# Side-chain replacements in a minibinder against Protein MON2 homolog

The target was Protein MON2 homolog from Obtectomera.

Target sequence: MSALSAMLSRVFESSKNLDNVALHHLIDALCKLSNEAMELAYSNREPSLFAVAKLLETGLANMHRIEVMWRPITNHLLEVCQHPHIRMREWGVEAITYLVQAAFQYHHNNPHLVTEVCMNYVI

Starting binder sequence: NEFLELLAEIVESEDLTDEEYFSVLEKALKEAEKEEEEVEEKLAEDDDDDDDDDDLELELEKLKAIIALLKVMKQQNKKRRQ

Backbone model:
Amino acid sequence: MSALSAMLSRVFESSKNLDNVALHHLIDALCKLSNEAMELAYSNREPSLFAVAKLLETGLANMHRIEVMWRPITNHLLEVCQHPHIRMREWGVEAITYLVQAAFQYHHNNPHLVTEVCMNYVI
Amino acid sequence: NEFLELLAEIVESEDLTDEEYFSVLEKALKEAEKEEEEVEEKLAEDDDDDDDDDDLELELEKLKAIIALLKVMKQQNKKRRQ
Repeated sequence: MSALSAMLSRVFESSKNLDNVALHHLIDALCKLSNEAMELAYSNREPSLFAVAKLLETGLANMHRIEVMWRPITNHLLEVCQHPHIRMREWGVEAITYLVQAAFQYHHNNPHLVTEVCMNYVI
Repeated sequence: NEFLELLAEIVESEDLTDEEYFSVLEKALKEAEKEEEEVEEKLAEDDDDDDDDDDLELELEKLKAIIALLKVMKQQNKKRRQ
């Protein structure tokens, strides 16, 4: 279990090597997986937060092309923030907060690459 | 563990030709789909005691996520080889 999880994080960092079309397909697939987890959470089961975590990791790995990944990831995280289950809402808020903080940190370290898209799409 | 070794090759792919890389992606995807089916079969069994089901559902979600990634990597690599 922990060995697979560690390897998955390393493999998901490779999303930085995908072209823009493939990255969009990956994000779409992760959003669908997250929607399945949100459907299960309606029954008061402990919700899985794994897909949201992978969406966050994908966003973090692709800060160099925020305009490609920002809207689809943040739009989904906003849906997570509105879920009836309190654990889902808390995680959605934490994930989008972390993503926004990482975007600020990235732009601080790379001021030439600042993009208004990130600032304009902050909830 | 064979699956984990295939994933490690994907991460360290600089030493692989494009053909070798595609082959590793194909093998990894096949192994992940096989494990996904096995986990789904275990979830369909009537052993409903809570601990195993929660672990299996998390394992299934992890497999679905890696399958999605491997598919887009394989498709991208196939297009570049063509």

All structures and binding outcomes described here were computed, and none was measured.

## Helix 3 and its neighbours

Candidate 1 made the replacements S13->A, E61->A, A68->P and V72->I in the starting design, the initial reference: a far worse predicted binder. Binder E61 had hydrogen-bonded to target S48 and the backbone of A51, while binder A68 had grazed target L26 and A29. No reliable pose emerged. Proline lacks the amide hydrogen that a helix needs, so P68 may have distorted helix 3, although its effect was not isolated.

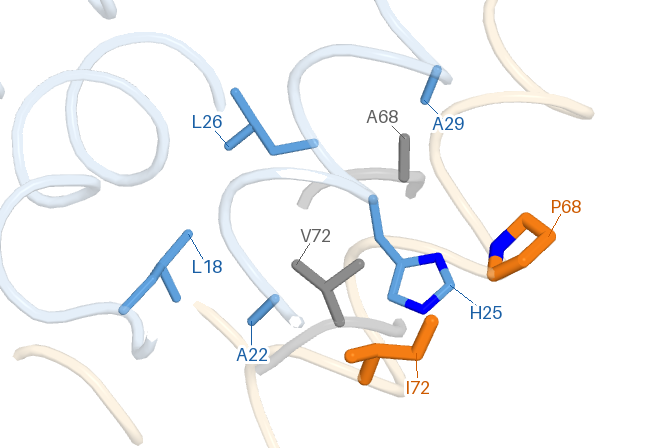
V72->I and A68->P near target L18, A22, H25, L26 and A29, with old side chains gray, new ones orange and target residues blue. Throughout, dashed lines are the polar contacts of just the one model drawn; the discussion ignores those that don't recur across predictions.

With F3->L, A8->I, K62->L and I66->K, candidate 2 was expected to bind far less tightly. Binder K62 had hydrogen-bonded to target S5, and binder I66 had rested against target L8 and V11. The candidate could not be placed with confidence. A lysine facing those nonpolar residues was a plausible cause, since burying an unpaired charge is costly.

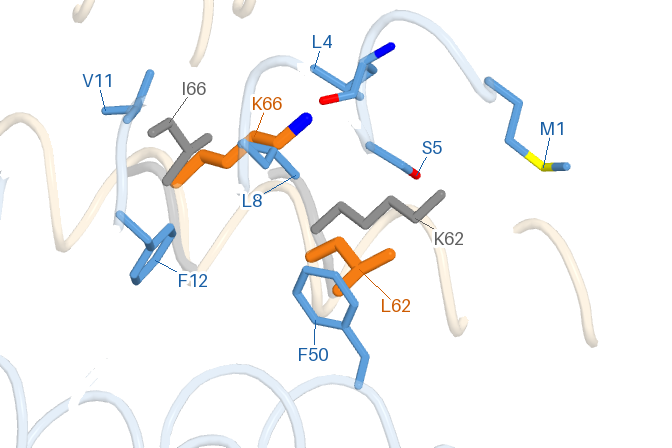
K62->L and I66->K, overlaid on the reference pose, near target S5, L8, V11 and F50.

Adding K62->R, L69->Y, Q76->L and R80->M in candidate 3 was predicted to make binding much weaker. Binder L69 had sat among target V11, F12 and L26, and binder Q76 had hydrogen-bonded to the backbone of target N17 and D19. The new arrangement was uncertain, but leucine could not supply those bonds, and tyrosine may have been too large for position 69.

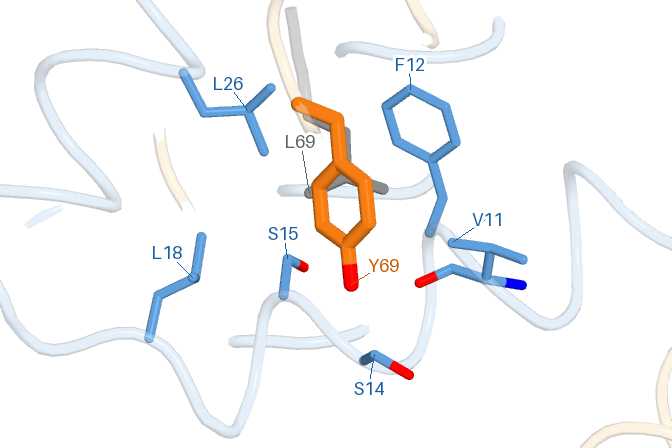
L69->Y, overlaid on the reference pose, near target V11, F12, L18 and L26.

Candidate 4 carried L7->H, L58->K, K62->W and A68->I: a far worse binder by prediction. Binder L7, in helix 1, had contacted target M7 and V11, and binder L58 had leaned on target F50. Both leucines became polar while positions 62 and 68 gained bulk. Either kind of change could have spoiled the fit, and there was no dependable pose to distinguish them.

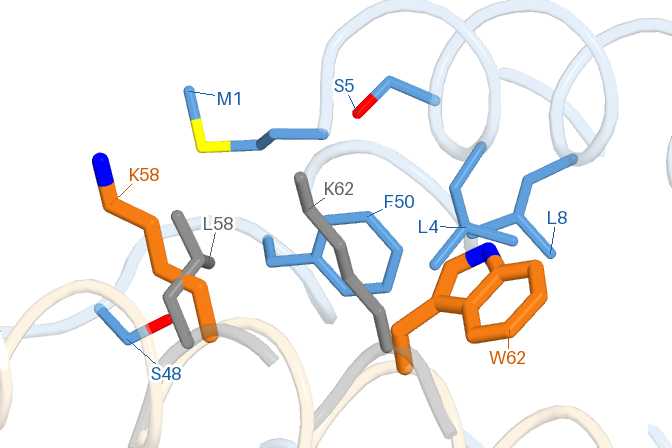
K62->W and L58->K, overlaid on the reference pose, near target L4, L8, S48 and F50.

With E59->L and V72->I, candidate 5 was expected to bind more tightly, and it became the reference. Binder I72 kept the valine's contacts with target L18, A22 and H25 and also reached L26. Position 59 only brushed target L4 before and after, while binder L58 lost its contact with target F50. Isoleucine's extra carbon probably filled a largely nonpolar patch better, though removing the charge at 59 may also have contributed.

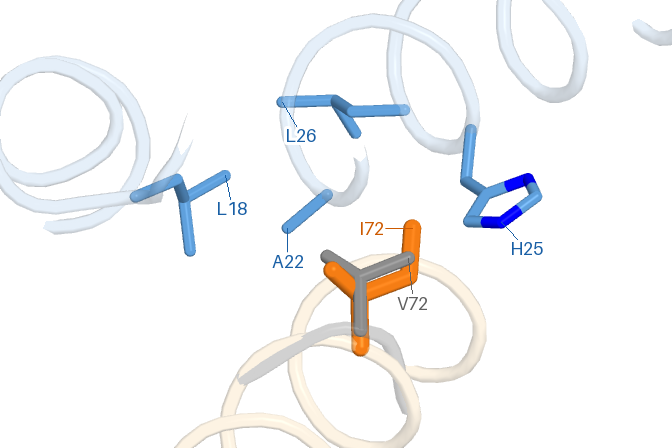
V72->I beside target L18, A22, H25 and L26.

Adding K62->L, A65->F, L69->V and Q76->H in candidate 6 was predicted to weaken binding greatly. Binder A65 had already touched target F12 and F50 with only a methyl group, suggesting little room for a phenyl ring. The side chains that had hydrogen-bonded to target S5, N17 and D19 were also replaced. No convincing complex was obtained.

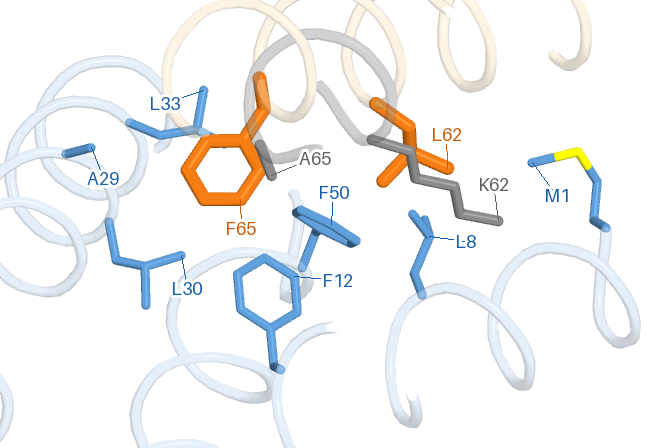
K62->L and A65->F near target L8, F12, L33 and F50.

Candidate 7 combined K62->Q and Q76->N: a much poorer predicted binder, in a different pose. Binder Q62 still contacted target L4 and hydrogen-bonded to S5, but lacked the lysine's contacts with target L8 and F50. Binder N76 bonded to target D28 and K32 instead of the N17 and D19 backbone. The shorter amide may have anchored the original arrangement less well in this sequence, but neither replacement was tested alone.

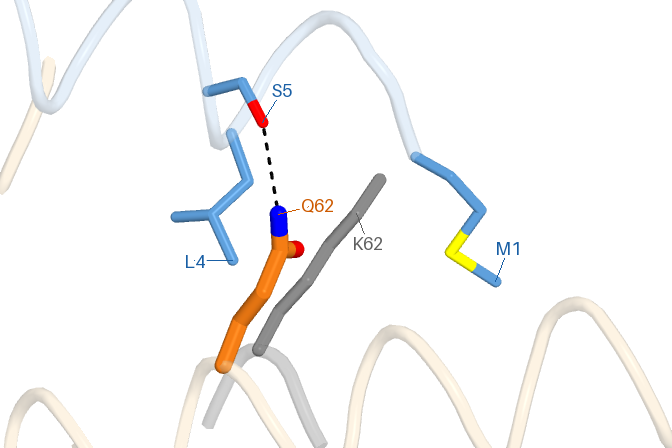
K62->Q near target M1, L4 and S5, with the reference binder overlaid on the new pose.

With L59->Y, L69->Y, I72->V and Q76->L, candidate 8 was expected to bind far less tightly. It gave up the isoleucine that had reached target L26, and its placement was unresolved. Like candidate 3, it put tyrosine opposite target V11 and F12 and removed the amide at binder position 76. The repetition cast suspicion on that pair without separating crowding from lost hydrogen bonds.

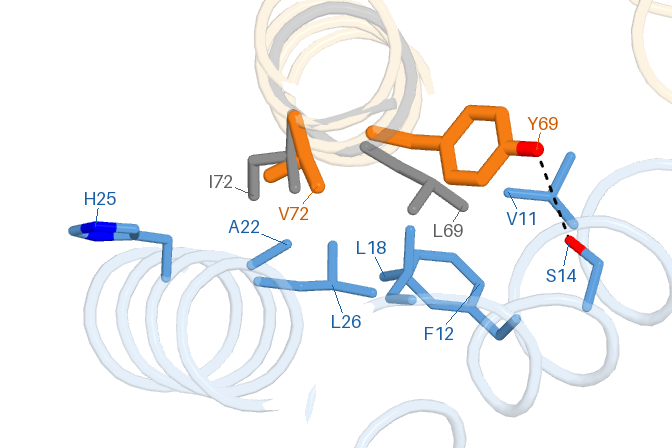
I72->V and L69->Y near target V11, F12, L18, H25 and L26.

Adding Y21->Q, K62->Q, I66->A and L69->A in candidate 9 was predicted to make binding tighter, and all four entered the reference. Binder Q62 retained contacts with target L4, L8 and F50 but lost the bond to S5. Binder A66 only skimmed target L8, and binder A69 kept target F12 while releasing V11 and L26. Position 21, in helix 2, had no steady target contact in either form.

Elsewhere, binder E12 settled against target R10 and binder L58 regained target F50, while binder L7 lost target V11. The contacts alone did not explain the improvement; smaller side chains may have let helix 3 seat more comfortably. K62->Q had also appeared in candidate 7, so it did not decide the outcome by itself.

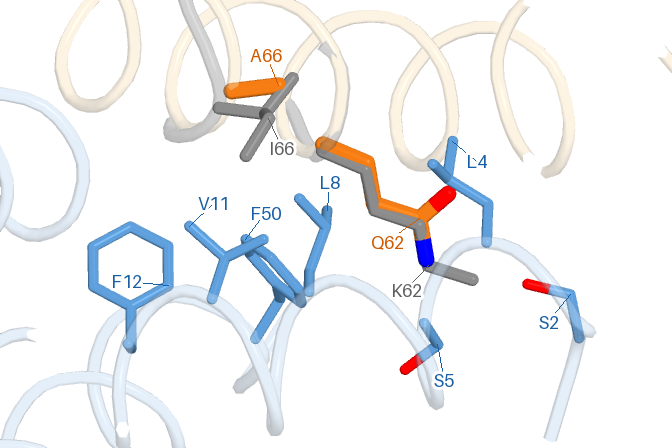
K62->Q and I66->A near target L4, S5, L8, V11 and F50.

## Helix 1 and the adjoining face of helix 3

Candidate 10 introduced L4->E and M73->F: a worse predicted binder. Binder L4 had lain against target A3 and L4, whereas the glutamate made only glancing contact with target L4 and M7. Binder F73 engaged target S14 and L18, which the methionine had scarcely reached, and binder E57 gained a salt bridge to target R45. The loss of nonpolar packing from helix 1 probably outweighed these additions.

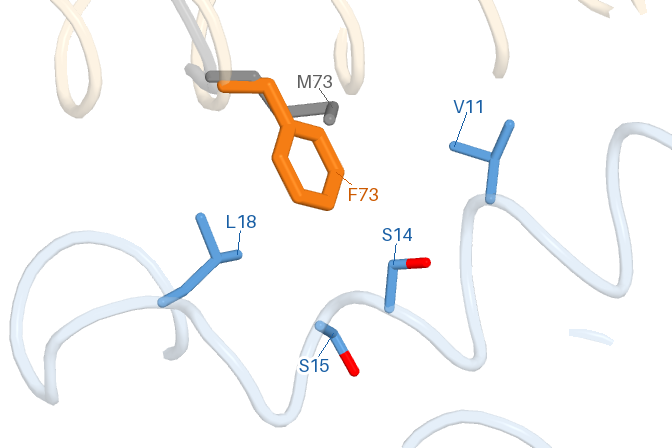
M73->F beside target V11, S14, S15 and L18.

With M73->F and Q76->N, candidate 11 was expected to bind about as tightly as the reference, which was retained. The new ring lay against target V11, S14, S15 and L18. Binder N76 kept the backbone bond to target D19 and contacted L18 and A22, but lost the bond to N17, and binder L58 left target F50. Gains and losses may have cancelled. Asparagine at 76 was evidently tolerable in this setting, despite its presence in candidate 7.

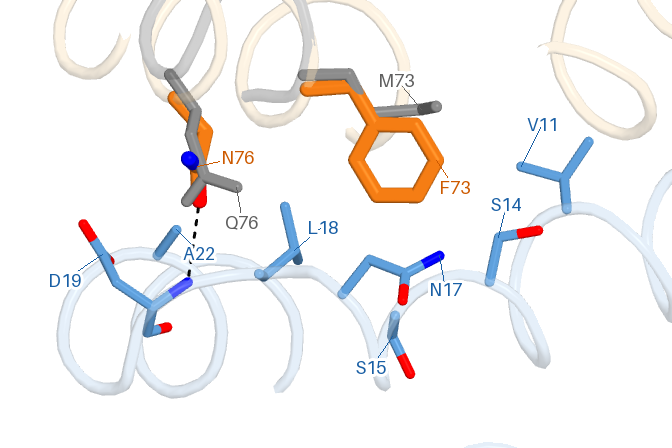
Q76->N and M73->F near target S14, N17, L18, D19 and A22.

Adding V11->Y and A65->W in candidate 12 was predicted to make binding far weaker. Binder V11 had fitted against target R10 and V11, and binder A65 against target F12 and F50. With large aromatics at both sites, no trustworthy pose was found. As in candidate 6, a ring at 65 may have held the helices apart, although the tyrosine could also have been responsible.

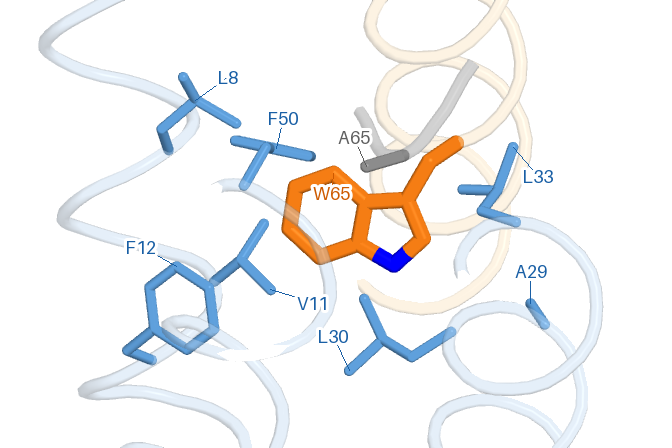
A65->W among target L8, F12, L30, L33 and F50.

Candidate 13 paired E61->A with M73->F: essentially no change in predicted binding, and neither was kept. Alanine gave up the glutamate's hydrogen bond to target S48 and most of its contact with F50, which binder L58 also lost. Binder F73 again covered target V11, S14, S15 and L18. Either the ring compensated, or the bond from E61 had contributed little.

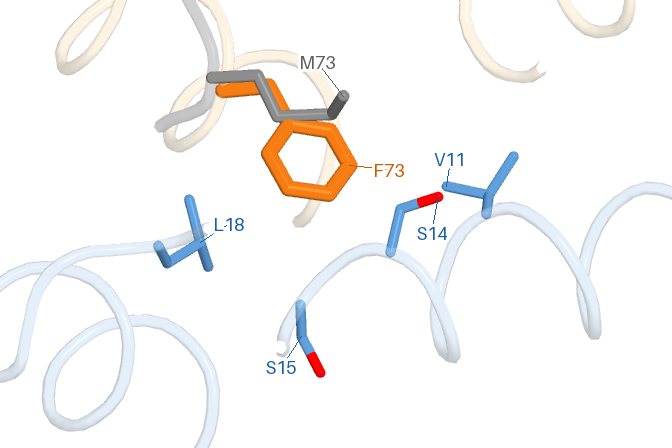
M73->F against target V11, S14, S15 and L18.

## The patches around target L4 and L18

With Q62->L and I72->V, candidate 14 was expected to bind less tightly. Binder L62 kept the glutamine's contacts with target L4, L8 and F50 and added S5, while binder V72 touched the same target residues as isoleucine. Further contacts appeared elsewhere, including binder L59 with target M1, so the contact pattern did not account for the decline. The result agreed with candidate 5 in suggesting isoleucine at 72, but leucine at 62 could equally have been the cause.

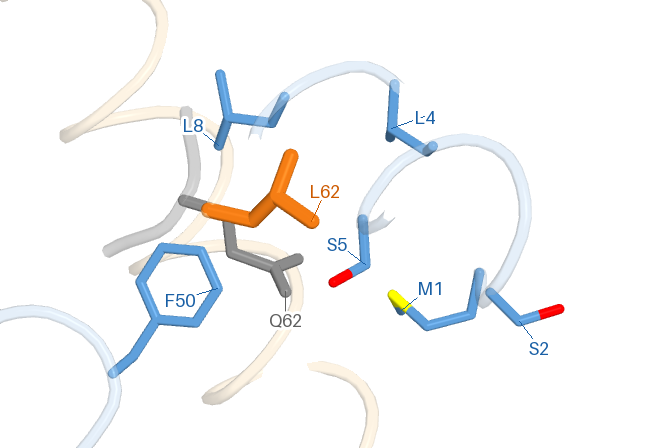
Q62->L near target L4, S5, L8 and F50.

Adding T17->S, L43->I, E61->A and Q76->D in candidate 15 was predicted to leave binding about the same, and the reference stood. Binder positions 17 and 43 made no lasting target contact, and A61 again lacked the bond to target S48. Binder D76 touched target L18 and A22, but lost the backbone bonds and brought a negative charge close to target D19. Binder K64 lost its salt bridge to target E36, and binder I72 its contact with target L18. Why these losses cost so little was unclear.

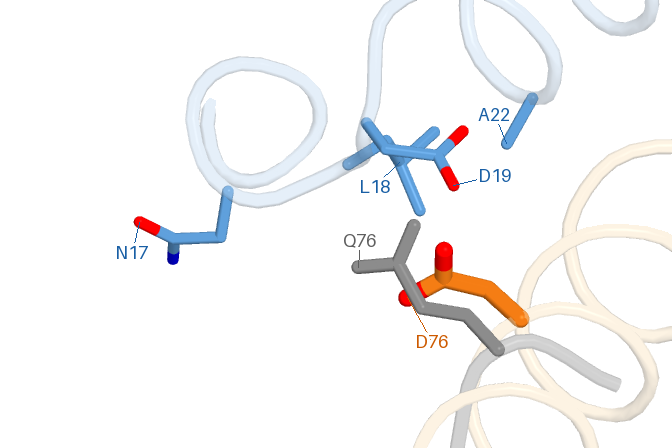
Q76->D beside target N17, L18, D19 and A22.

Candidate 16 contained L4->K, L59->N, M73->I and R80->M: a far worse predicted binder, with a shifted pose. Binder K4 met target M7 instead of A3 and L4. Binder E12 lost both its packing and its salt bridge with target R10, and binder L58 left target F50. Positions 59, 73 and 80 made little or no contact before or after. Together with candidate 10, this suggested that position 4 was poorly suited to a charge of either sign.

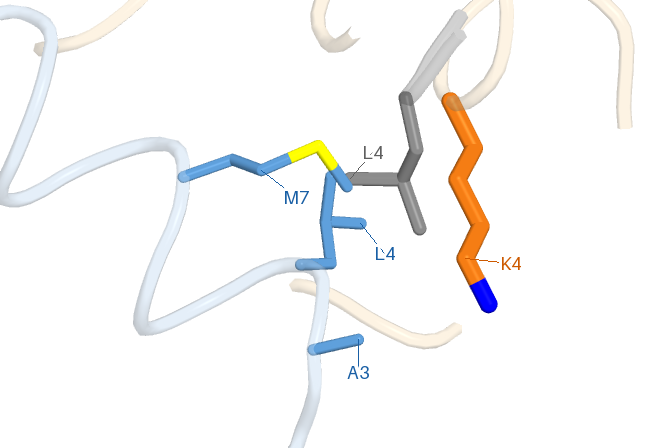
Binder L4->K near target A3, L4 and M7.

## The interface as a whole

Candidate 9 was the best design overall and was predicted to bind far better than the start, with a confidently modelled interface. It carried E59->L and V72->I from candidate 5, together with Y21->Q, K62->Q, I66->A and L69->A.

Final binder sequence: NEFLELLAEIVESEDLTDEEQFSVLEKALKEAEKEEEEVEEKLAEDDDDDDDDDDLELLLEQLKAAIAALKIMKQQNKKRRQ

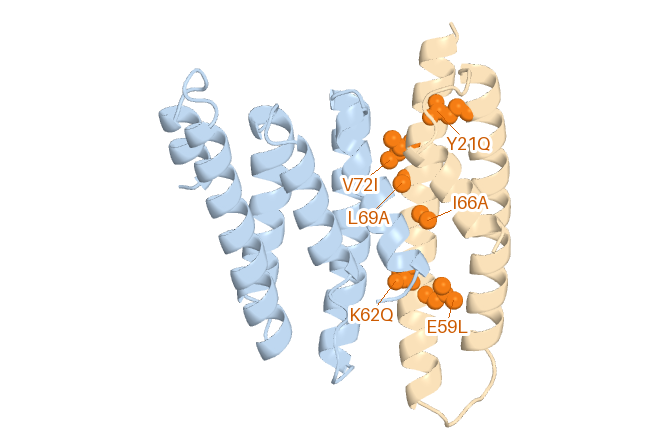
The final complex, with the target pale blue, the binder pale orange and side chains that differ from the start as orange spheres.

The predictions favored a mostly nonpolar face built from two helices. In helix 1, binder F3, L4, L7, A8 and V11 covered target A3, L4, M7, R10 and V11, and binder E12 paired with target R10. In helix 3, the favored design had alanines at 65, 66 and 69, opposite target L8, F12 and F50. Longer side chains flanked them: binder L58 and Q62 against target F50, and binder I72 against target L18, A22, H25 and L26.

Polar contacts completed the interface, from binder E61 to target S48, binder K64 to target E36, binder Q76 to the target N17 and D19 backbone, and binder K79 to target D19. Those from 61, 64 and 76 appeared negotiable, and the extra contact from phenylalanine at 73 never came with a net predicted gain.

Although every replacement was tested in combination, the predictions favored avoiding proline within helix 3, charges at the nonpolar binder positions 4 and 66, and aromatic rings at 65 and 69, where small side chains appeared to suit this target best.